# Notebook: a nanobody against a Streptomyces transcriptional activator

The target was a transcriptional activator from Streptomyces, a protein of the kind that switches on gene expression; the chain used may be only one domain of it. The binder was a nanobody of 121 residues. All structures and all effects on binding in these notes were computed by a prediction model, and none was measured, so whether any of these designs really binds is unknown.

Target sequence: MITRIIDVAHTVATHRTPPGPHHNPSAARQAITTGLEADHTAEILYRAWMRLEAACGNRTGLHTAITRLQHINTTLDCSPEPETTQLINQLLKPTPHGETPHP

Starting binder: QVQLQESGGGLVQPGGSLRLSCAASGRTFSSDLMSWFRQAPGKEREFVAVATYGNRKRFYADSVQGRFTVSRDDAKNTVYLQMNSLKPEDTAVYYCAIISFPGLGPPEDYWGQGTQVTVSS

The predicted pose of the binder on its target:
Amino acid sequence: MITRIIDVAHTVATHRTPPGPHHNPSAARQAITTGLEADHTAEILYRAWMRLEAACGNRTGLHTAITRLQHINTTLDCSPEPETTQLINQLLKPTPHGETPHP
Amino acid sequence: QVQLQESGGGLVQPGGSLRLSCAASGRTFSSDLMSWFRQAPGKEREFVAVATYGNRKRFYADSVQGRFTVSRDDAKNTVYLQMNSLKPEDTAVYYCAIISFPGLGPPEDYWGQGTQVTVSS
């Protein structure tokens, strides 16, 4: 049942993450929280969390998600999935076109 | 006050078995990772094994895969490490650790004081 819980949490979080007509950051965070309570090692949910916080302009939340996953990977003596590394690099790159996040 | 107490360490011959226990107190740990680490003399502490809540997932270091089994009894807030086919290179102080993830915040780590395991003829 853990895989089903993770898949549902990821689907709800993705659906509620800005931008989009159904965005609701509180619902997305709740879905991520529920999924991670079932499996704190579910890397797909860390990616959903990173995307959410980046979409909301929440730099503190983005760094927390990255740091928490790094702590888990260090603890388990493993590397992040390549998809996760690519996402982190994307979200931490300076934007090339006049786009500046506001607080 | 969170407290972790390891037990079950000792001297054992190569090929032997030991079972370590770690009892946790001070709060409920139902959503946390319960894990084992070890540190041999002159080496850095290394990961051994971890169990998620209800034993839903278990992860092992490559060096112990197939020989060690981690399990948790969530009703007793206790994590166990069954160590079979012990080798001299398993000699270390074994630490119980709980890794807590409050909400969507940073992790909080809790550590026991360790129990010595010595594998020697």
């Amino acid at each position: 049942m853990i895989t089903r819980i993770i898949d549902v949490a990821h689907t709800v979080a993705t659906h509620r993450t800005p931008p989009g007509p159904h965005h609701n950051p509180s619902a997305a965070r709740q879905a991520i929280t529920t999924g991670l309570e079932a499996d704190h090692t579910a890397e797909i949910l860390y990616r959903a969390w990173m995307r959410l916080e980046a979409a909301c302009g929440n730099r503190t939340g983005l760094h927390t998600a990255i740091t928490r996953l790094q702590h888990i990977n260090t603890t388990l003596d493993c590397s992040p999935e390549p998809e996760t590394t690519q996402l982190i690099n994307q979200l931490l790159k300076p934007t090339p076109h006049g786009e500046t996040p506001h607080p | 006050q969170v407290q972790l107490q390891e037990s079950g360490g000792g001297l054992v011959q190569p090929g032997g078995s030991l079972r370590l226990s770690c009892a946790a107190s001070g709060r409920t740990f139902s959503s946390d990772l319960m894990s084992w680490f070890r540190q041999a003399p002159g080496k850095e502490r290394e990961f051994v094994a971890v169990a998620t809540y209800g034993n839903r997932k278990r992860f092992y270091a490559d060096s112990v895969q197939g020989r060690f089994t981690v399990s948790r009894d969530d009703a007793k807030n206790t994590v166990y490490l069954q160590m079979n086919s012990l080798k001299p290179e398993d000699t270390a102080v074994y630490y119980c650790a709980i890794i807590s993830f409050p909400g969507l915040g940073p992790p909080e780590d809790y550590w026991g004081q360790g129990t010595q395991v010595t594998v020697s003829s």

Residues are numbered sequentially along each chain as shown, not by an antibody scheme.

## The site and the starting pose

The modelled site was mostly helical. It offered greasy and small side chains (I2, T33, W49, I72, T75, L76), two acidic residues (E37, D39), and a basic patch around R29, R68 and H71. A short loop, D39 to A42, completed it.

In the starting pose, the binder's CDR3 did much of the work. F101 lay against target H40, R68 and I72, L104 sat on R29 and W49, and the backbones of G103 and G105 each hydrogen-bonded to R68. In CDR2, K57 formed a salt bridge with D39 and R56 rested on I2. Framework residues F37 and F47 covered T75 and L76. Each mutant below was built on the running best at that point and compared with it.

## L104Q

L104, in CDR3, packed on target R29 and W49. The mutation kept a side chain of similar length but made its end polar.

The binder with L104Q was predicted to underperform the running best, which stayed unchanged. The model gave no trustworthy placement for Q104. A likely reason is that a polar amide is a poor replacement for a greasy side chain against W49.

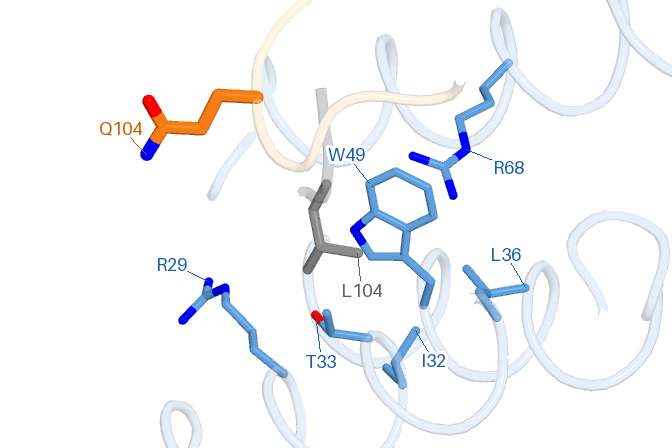
L104Q laid onto the earlier design's pose, with the old side chain gray, the new one orange and target residues R29, I32, T33, L36, W49 and R68 blue. Each close-up shows one of several predicted models, with close polar atoms joined by dashes; the description keeps to bonds found in a majority of the models.

## G105H

G105, next along CDR3, had no side chain to offer; its backbone hydrogen-bonded to target R68. The mutation placed an imidazole ring there.

Flag on G105H: possible affinity loss, by the model's prediction. The running best was kept. H105 could not be placed with confidence, so the fate of the backbone bond was unclear. The added bulk probably fits poorly where glycine had been.

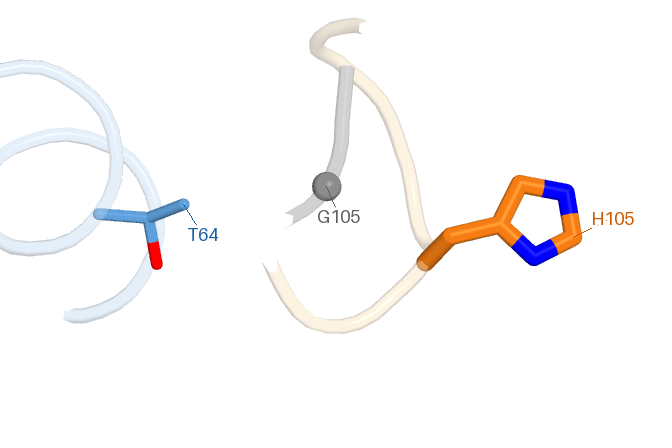
Close-up of G105H with target residue T64.

## Y53R

Y53, in CDR2, had no lasting contact with the target. The mutation replaced its aromatic ring with a long, positively charged chain.

Once the Y53R variant was considered, binding of the binder to the target was expected to increase relative to the running best, and Y53R was carried forward. The side chain of R53 now hydrogen-bonded to the backbone of target E37. The likely gain is a polar contact where tyrosine had made none.

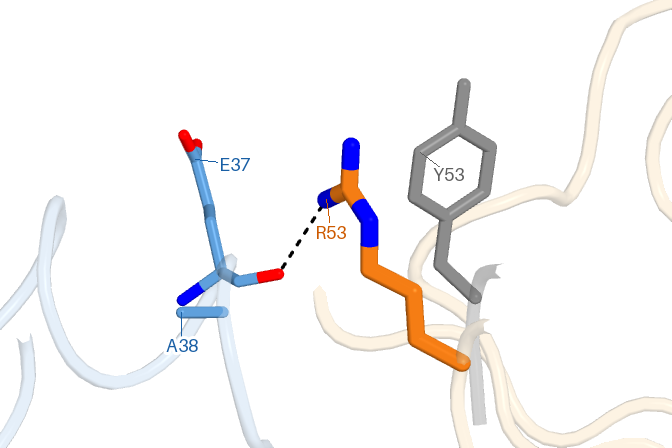
Close-up of Y53R with target residues E37 and A38.

## K57N and F101E

Two mutations were made together. K57, in CDR2, packed on target D39, formed a salt bridge with it and hydrogen-bonded to T41. F101, in CDR3, packed on H40, R68 and I72. The first mutation removed a positive charge; the second swapped an aromatic ring for a negative charge.

As a result of K57N and F101E, affinity toward the target was predicted to be lost, and by a wide margin. The running best stood. Neither new residue settled into a reliable position. Losing the charge opposite D39 and the ring against I72 could each have contributed, but this mutant cannot separate them.

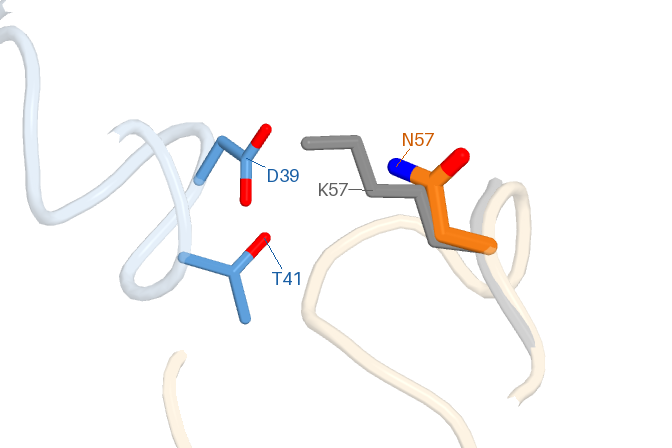
K57N laid onto the earlier design's pose, with target residues D39 and T41.

## L104I and D109P

L104 still packed on target R29 and W49. D109, near the end of CDR3, hydrogen-bonded to H71. One mutation changed the shape of a greasy side chain, and the other replaced an acid with proline.

If the binder were given L104I and D109P, it would likely bind the target far worse, according to the prediction. The running best was retained. Neither residue had a dependable modelled position. Proline cannot make the side-chain hydrogen bond that aspartate made to H71, but how much of the loss belongs to either mutation is unknown.

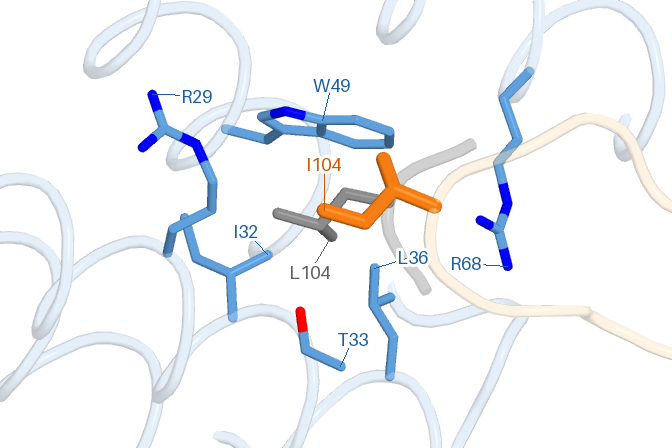
Close-up of L104I with target residues R29, I32, T33, L36, W49 and R68.

## R56I

R56, in CDR2, packed on target I2. The mutation traded its charged chain for a shorter, greasy one.

The binder with R56I was predicted to match the running best, so nothing was carried forward. I56 still packed on I2, and S31 in CDR1 picked up a hydrogen bond to E37. The charge at position 56 probably mattered little in this version of the binder, since contact with I2 needs only a nonpolar surface.

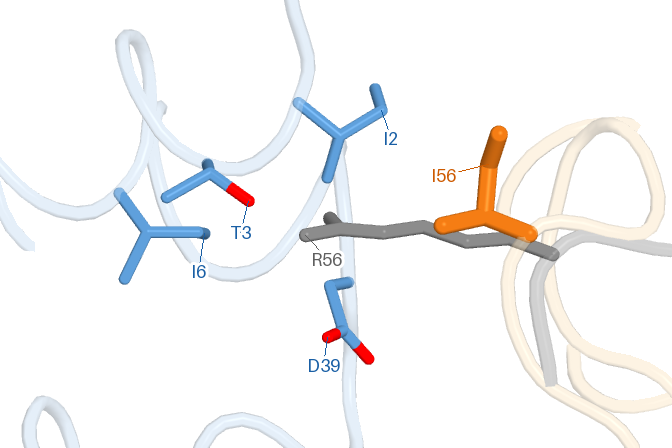
Close-up of R56I with target residues I2, T3, I6 and D39.

## P102E

P102, in CDR3, made only marginal contact with target R68. The mutation introduced a negative charge not far from that basic residue.

Flag on P102E: possible affinity loss, again only as predicted. The running best was unchanged. E102 found no lasting partner on the target. Elsewhere, S31 gained a hydrogen bond to H40, while R53 lost its bond to the backbone of E37. That lost bond may account for part of the drop.

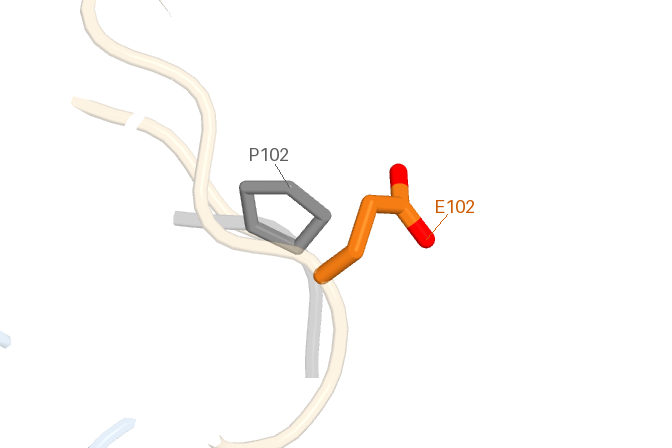
Close-up of P102E, with no target residue near enough to be drawn.

## R56H and P102E

The same P102E mutation was tried again, now paired with R56H. At this point R56 rested on target I2, and P102 grazed R68.

Once the R56H and P102E variant was considered, binding of the binder to the target was expected to increase relative to the running best. Both mutations were carried forward. H56 kept the packing on I2, and E102 had only a slight brush with R68. Since P102E alone had been predicted to weaken binding, the gain seems to depend on H56 or on the pairing. R56H was never tried alone, and the contacts do not settle the question.

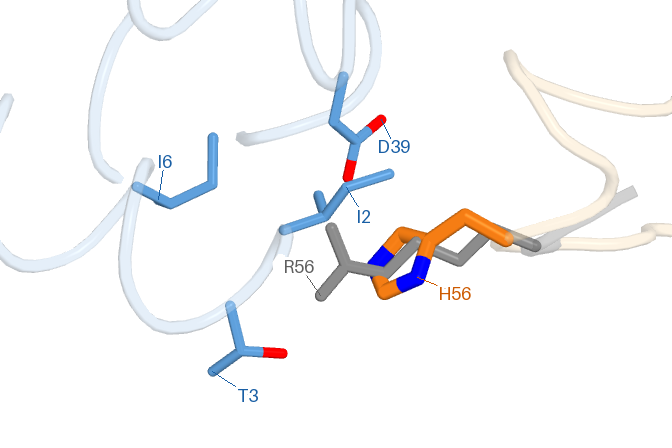
Close-up of R56H with target residues I2, T3, I6 and D39.

## L104G

In the new running best, L104 packed on target T33 as well as on R29 and W49. The mutation removed the side chain altogether.

As a result of L104G, affinity toward the target was predicted to be lost, with a large drop. The running best remained in place. The model was unsure where G104 belonged. Glycine has no side chain with which to cover these three residues, which is probably the main cost.

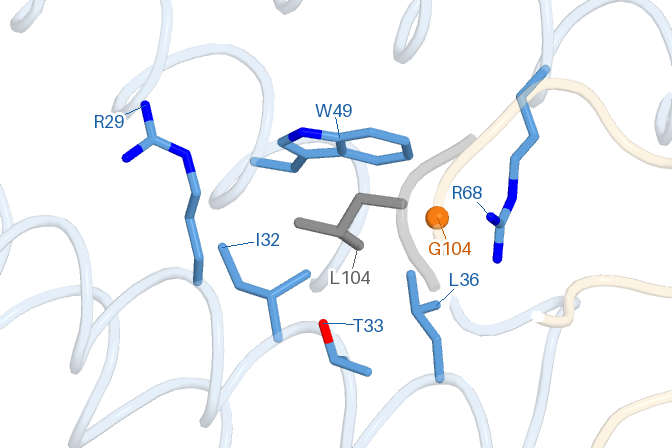
L104G laid onto the earlier design's pose, with target residues R29, I32, T33, L36, W49 and R68.

## K57T and L104Y

K57 held its salt bridge with target D39 and its hydrogen bond to T41, while L104 packed on R29, T33 and W49. The pair of mutations removed the positive charge and put a large phenol ring in place of leucine.

If the binder were given K57T and L104Y, it would likely bind the target far worse, by the model's estimate. The running best was kept. Neither T57 nor Y104 was placed reliably. Threonine cannot form the salt bridge to D39, though the effect of Y104 remains mixed in with that loss.

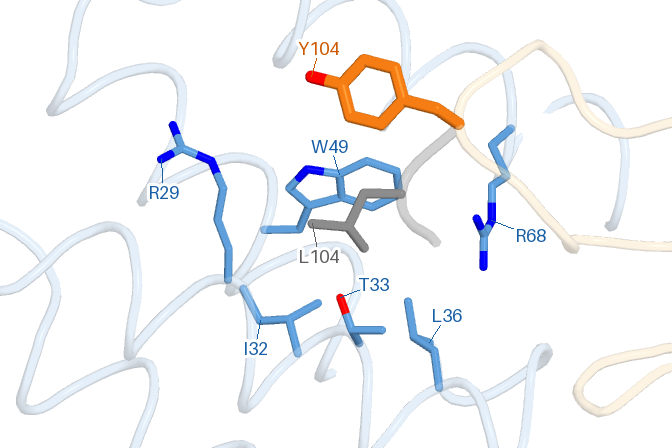
L104Y laid onto the earlier design's pose, with target residues R29, I32, T33, L36, W49 and R68.

## H56I

H56 packed on target I2. Isoleucine had been tried here before, in place of arginine; now it replaced histidine, with E102 also present.

The binder with H56I was predicted to underperform the running best by a large margin, and H56 stayed. I56 still packed on I2, and F47 gained a contact with D77. The listed contacts therefore do not explain the drop. The different result for R56I suggests that the value of this position depends on the rest of the binder.

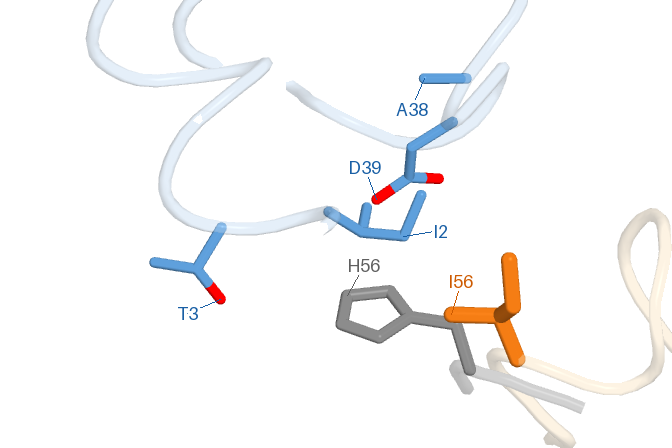
Close-up of H56I with target residues I2, T3, A38 and D39.

## L104F

L104 packed on target R29, T33 and W49. This mutation kept the position greasy but made it aromatic and larger.

Flag on L104F: possible affinity loss, as modelled. The running best did not change. F104 was placed with confidence and still packed on R29 and W49, but its contact with T33 was gone. The larger ring probably fits this spot less well than leucine.

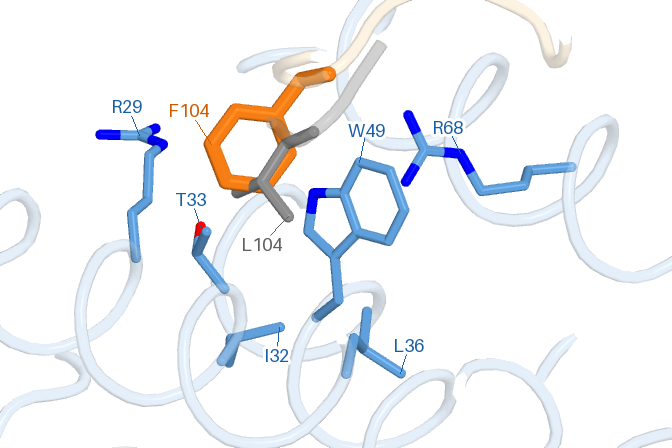
Close-up of L104F with target residues R29, I32, T33, L36, W49 and R68.

## G103D

The backbone of G103 hydrogen-bonded to target R68. The mutation added a short, negatively charged side chain.

Once the G103D variant was considered, binding of the binder to the target was expected to decrease relative to the running best, so G103 was kept. The backbone bond to R68 survived, but D103 came close to E37. Repulsion between the two negative charges is the likely cost.

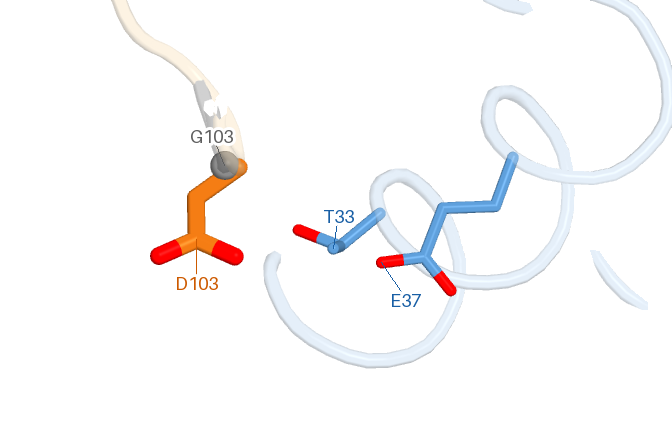
Close-up of G103D with target residues T33 and E37.

## D109N

D109 hydrogen-bonded to target H71. Asparagine is almost the same size but carries no charge.

As a result of D109N, affinity toward the target was predicted to be neither gained nor lost, and the running best was left as it was. N109 made only a glancing contact with H71, and F37 and I99 both lost their packing on T75. Those losses would suggest a weaker interface, so the contacts do not explain the level result.

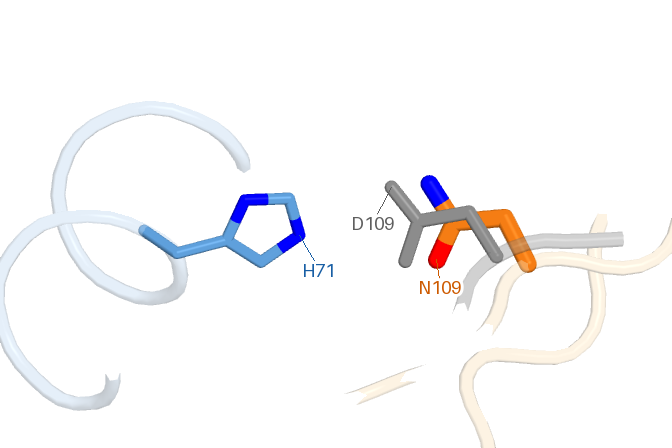
Close-up of D109N with target residue H71.

## L104H

L104 again covered target R29, T33 and W49. The mutation brought in a polar ring that can carry a positive charge.

If the binder were given L104H, it would likely bind the target far worse, in the model's prediction. Leucine was kept. No firm position emerged for H104. A polar ring is probably a poor match for a greasy contact, and any positive charge would sit badly beside R29.

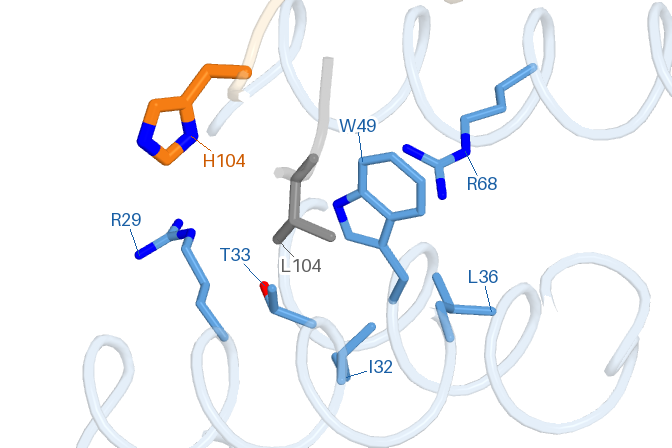
L104H laid onto the earlier design's pose, with target residues R29, I32, T33, L36, W49 and R68.

## S100A

S100, in CDR3, had no lasting contact with the target. The mutation removed only its hydroxyl group.

The binder with S100A was predicted to outbind the running best, and the mutation was carried forward. A100 made no lasting contact either. Nothing in the modelled contacts accounts for the gain.

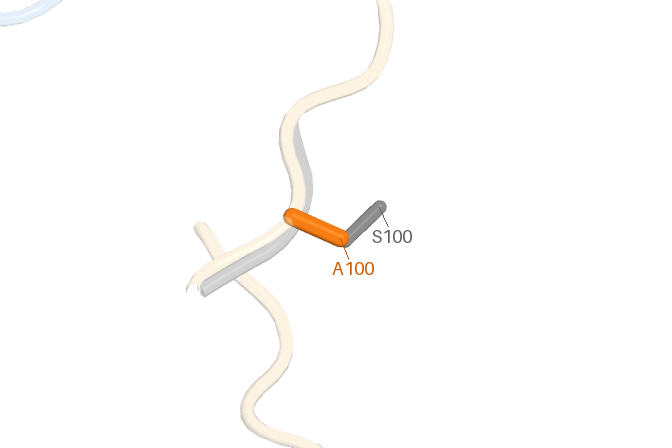
Close-up of S100A, with no target residue near enough to be drawn.

## R53G

R53 hydrogen-bonded to the backbone of target E37 and packed on A38. The mutation stripped away the whole side chain.

Flag on R53G: possible affinity loss, on the model's reading. R53 was retained. G53 touched nothing steadily. Nearby N55 gained contacts with I2, A38 and D39, but S31 lost its packing on E37, L33 on H40 and H56 on I2. The missing arginine contacts were probably not made good by the new ones.

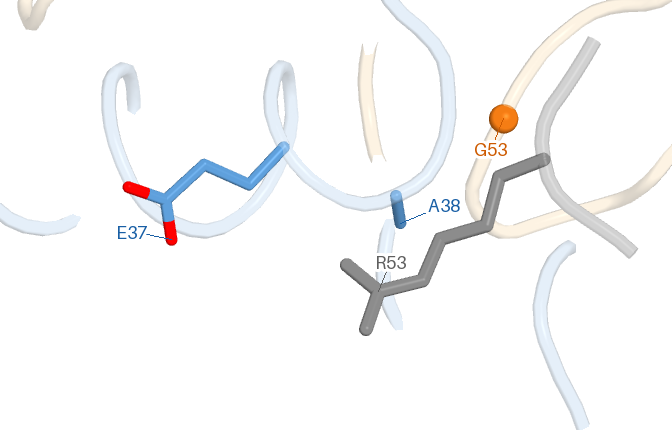
Close-up of R53G with target residues E37 and A38.

## G103R and L104Y

The backbone of G103 bonded to target R68, and L104 packed on R29, T33 and W49. The two mutations placed a long positive chain and a phenol ring side by side.

Once the G103R and L104Y variant was considered, binding of the binder to the target was expected to decrease greatly relative to the running best, which held. Neither side chain was confidently placed. R103 would bring positive charge towards R68, a plausible cost, but the two mutations cannot be judged separately.

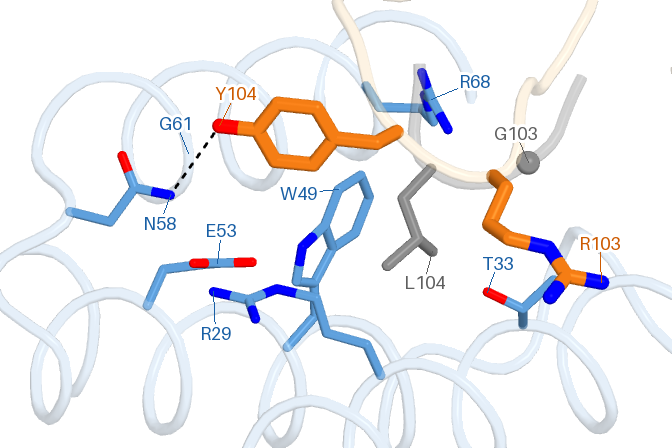
Close-up of L104Y and G103R with target residues R29, T33, W49, E53, N58, G61 and R68.

## F101Y

F101 packed on target H40, R68 and I72. The mutation added a single hydroxyl group to the ring.

As a result of F101Y, affinity toward the target was predicted to be lost, again by a wide margin, and F101 was kept. Y101 packed on the same three residues, and I99 gained contact with H71. However, R53 lost its bond to the backbone of E37, H56 its packing on D39 and K57 its bond to T41. The added polar group may disturb a greasy contact and its surroundings.

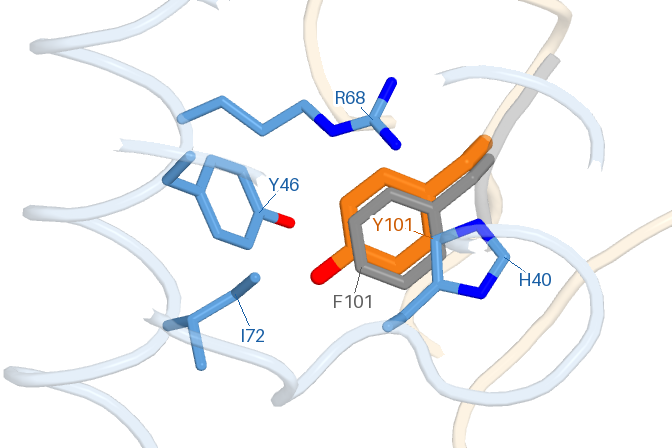
Close-up of F101Y with target residues H40, Y46, R68 and I72.

## The final design

The overall best was the starting binder with Y53R, R56H, P102E and S100A. It was predicted to bind far better than the start, with a confidently modelled interface.

Final binder: QVQLQESGGGLVQPGGSLRLSCAASGRTFSSDLMSWFRQAPGKEREFVAVATRGNHKRFYADSVQGRFTVSRDDAKNTVYLQMNSLKPEDTAVYYCAIIAFEGLGPPEDYWGQGTQVTVSS

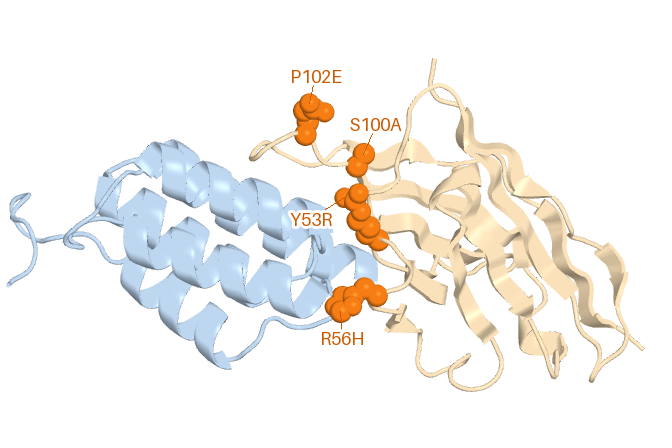
The whole final complex, with the target pale blue, the binder pale orange and the side chains that differ from the start shown as orange spheres.

## What this target wants from a binder

The predictions favor a greasy CDR3 core. At 104, leucine covering target R29, T33 and W49 was preferred to everything tried. Q, G, H and F were each predicted to be worse alone; I and Y were tested only alongside other mutations. At 101, the predictions favor phenylalanine against H40, R68 and I72, as even tyrosine cost a great deal.

Glycine is the safer choice at 103 and 105, where the binder's backbone meets R68. Histidine at 105 and aspartate at 103 were both predicted to hurt, the latter probably through its closeness to E37.

In CDR2, arginine at 53 is favored from both directions: gaining it helped and losing it hurt. Lysine at 57 suits acidic D39, though it was replaced only in pairs, so its own share is uncertain. Histidine at 56 is favored in the final setting, but its benefit came together with E102, which did not help alone.

Position 109 tolerated asparagine, and alanine at 100 helped for reasons the contacts do not show. Overall, the predictions favor keeping the greasy contacts greasy, placing positive charge near D39, and avoiding negative charge near E37.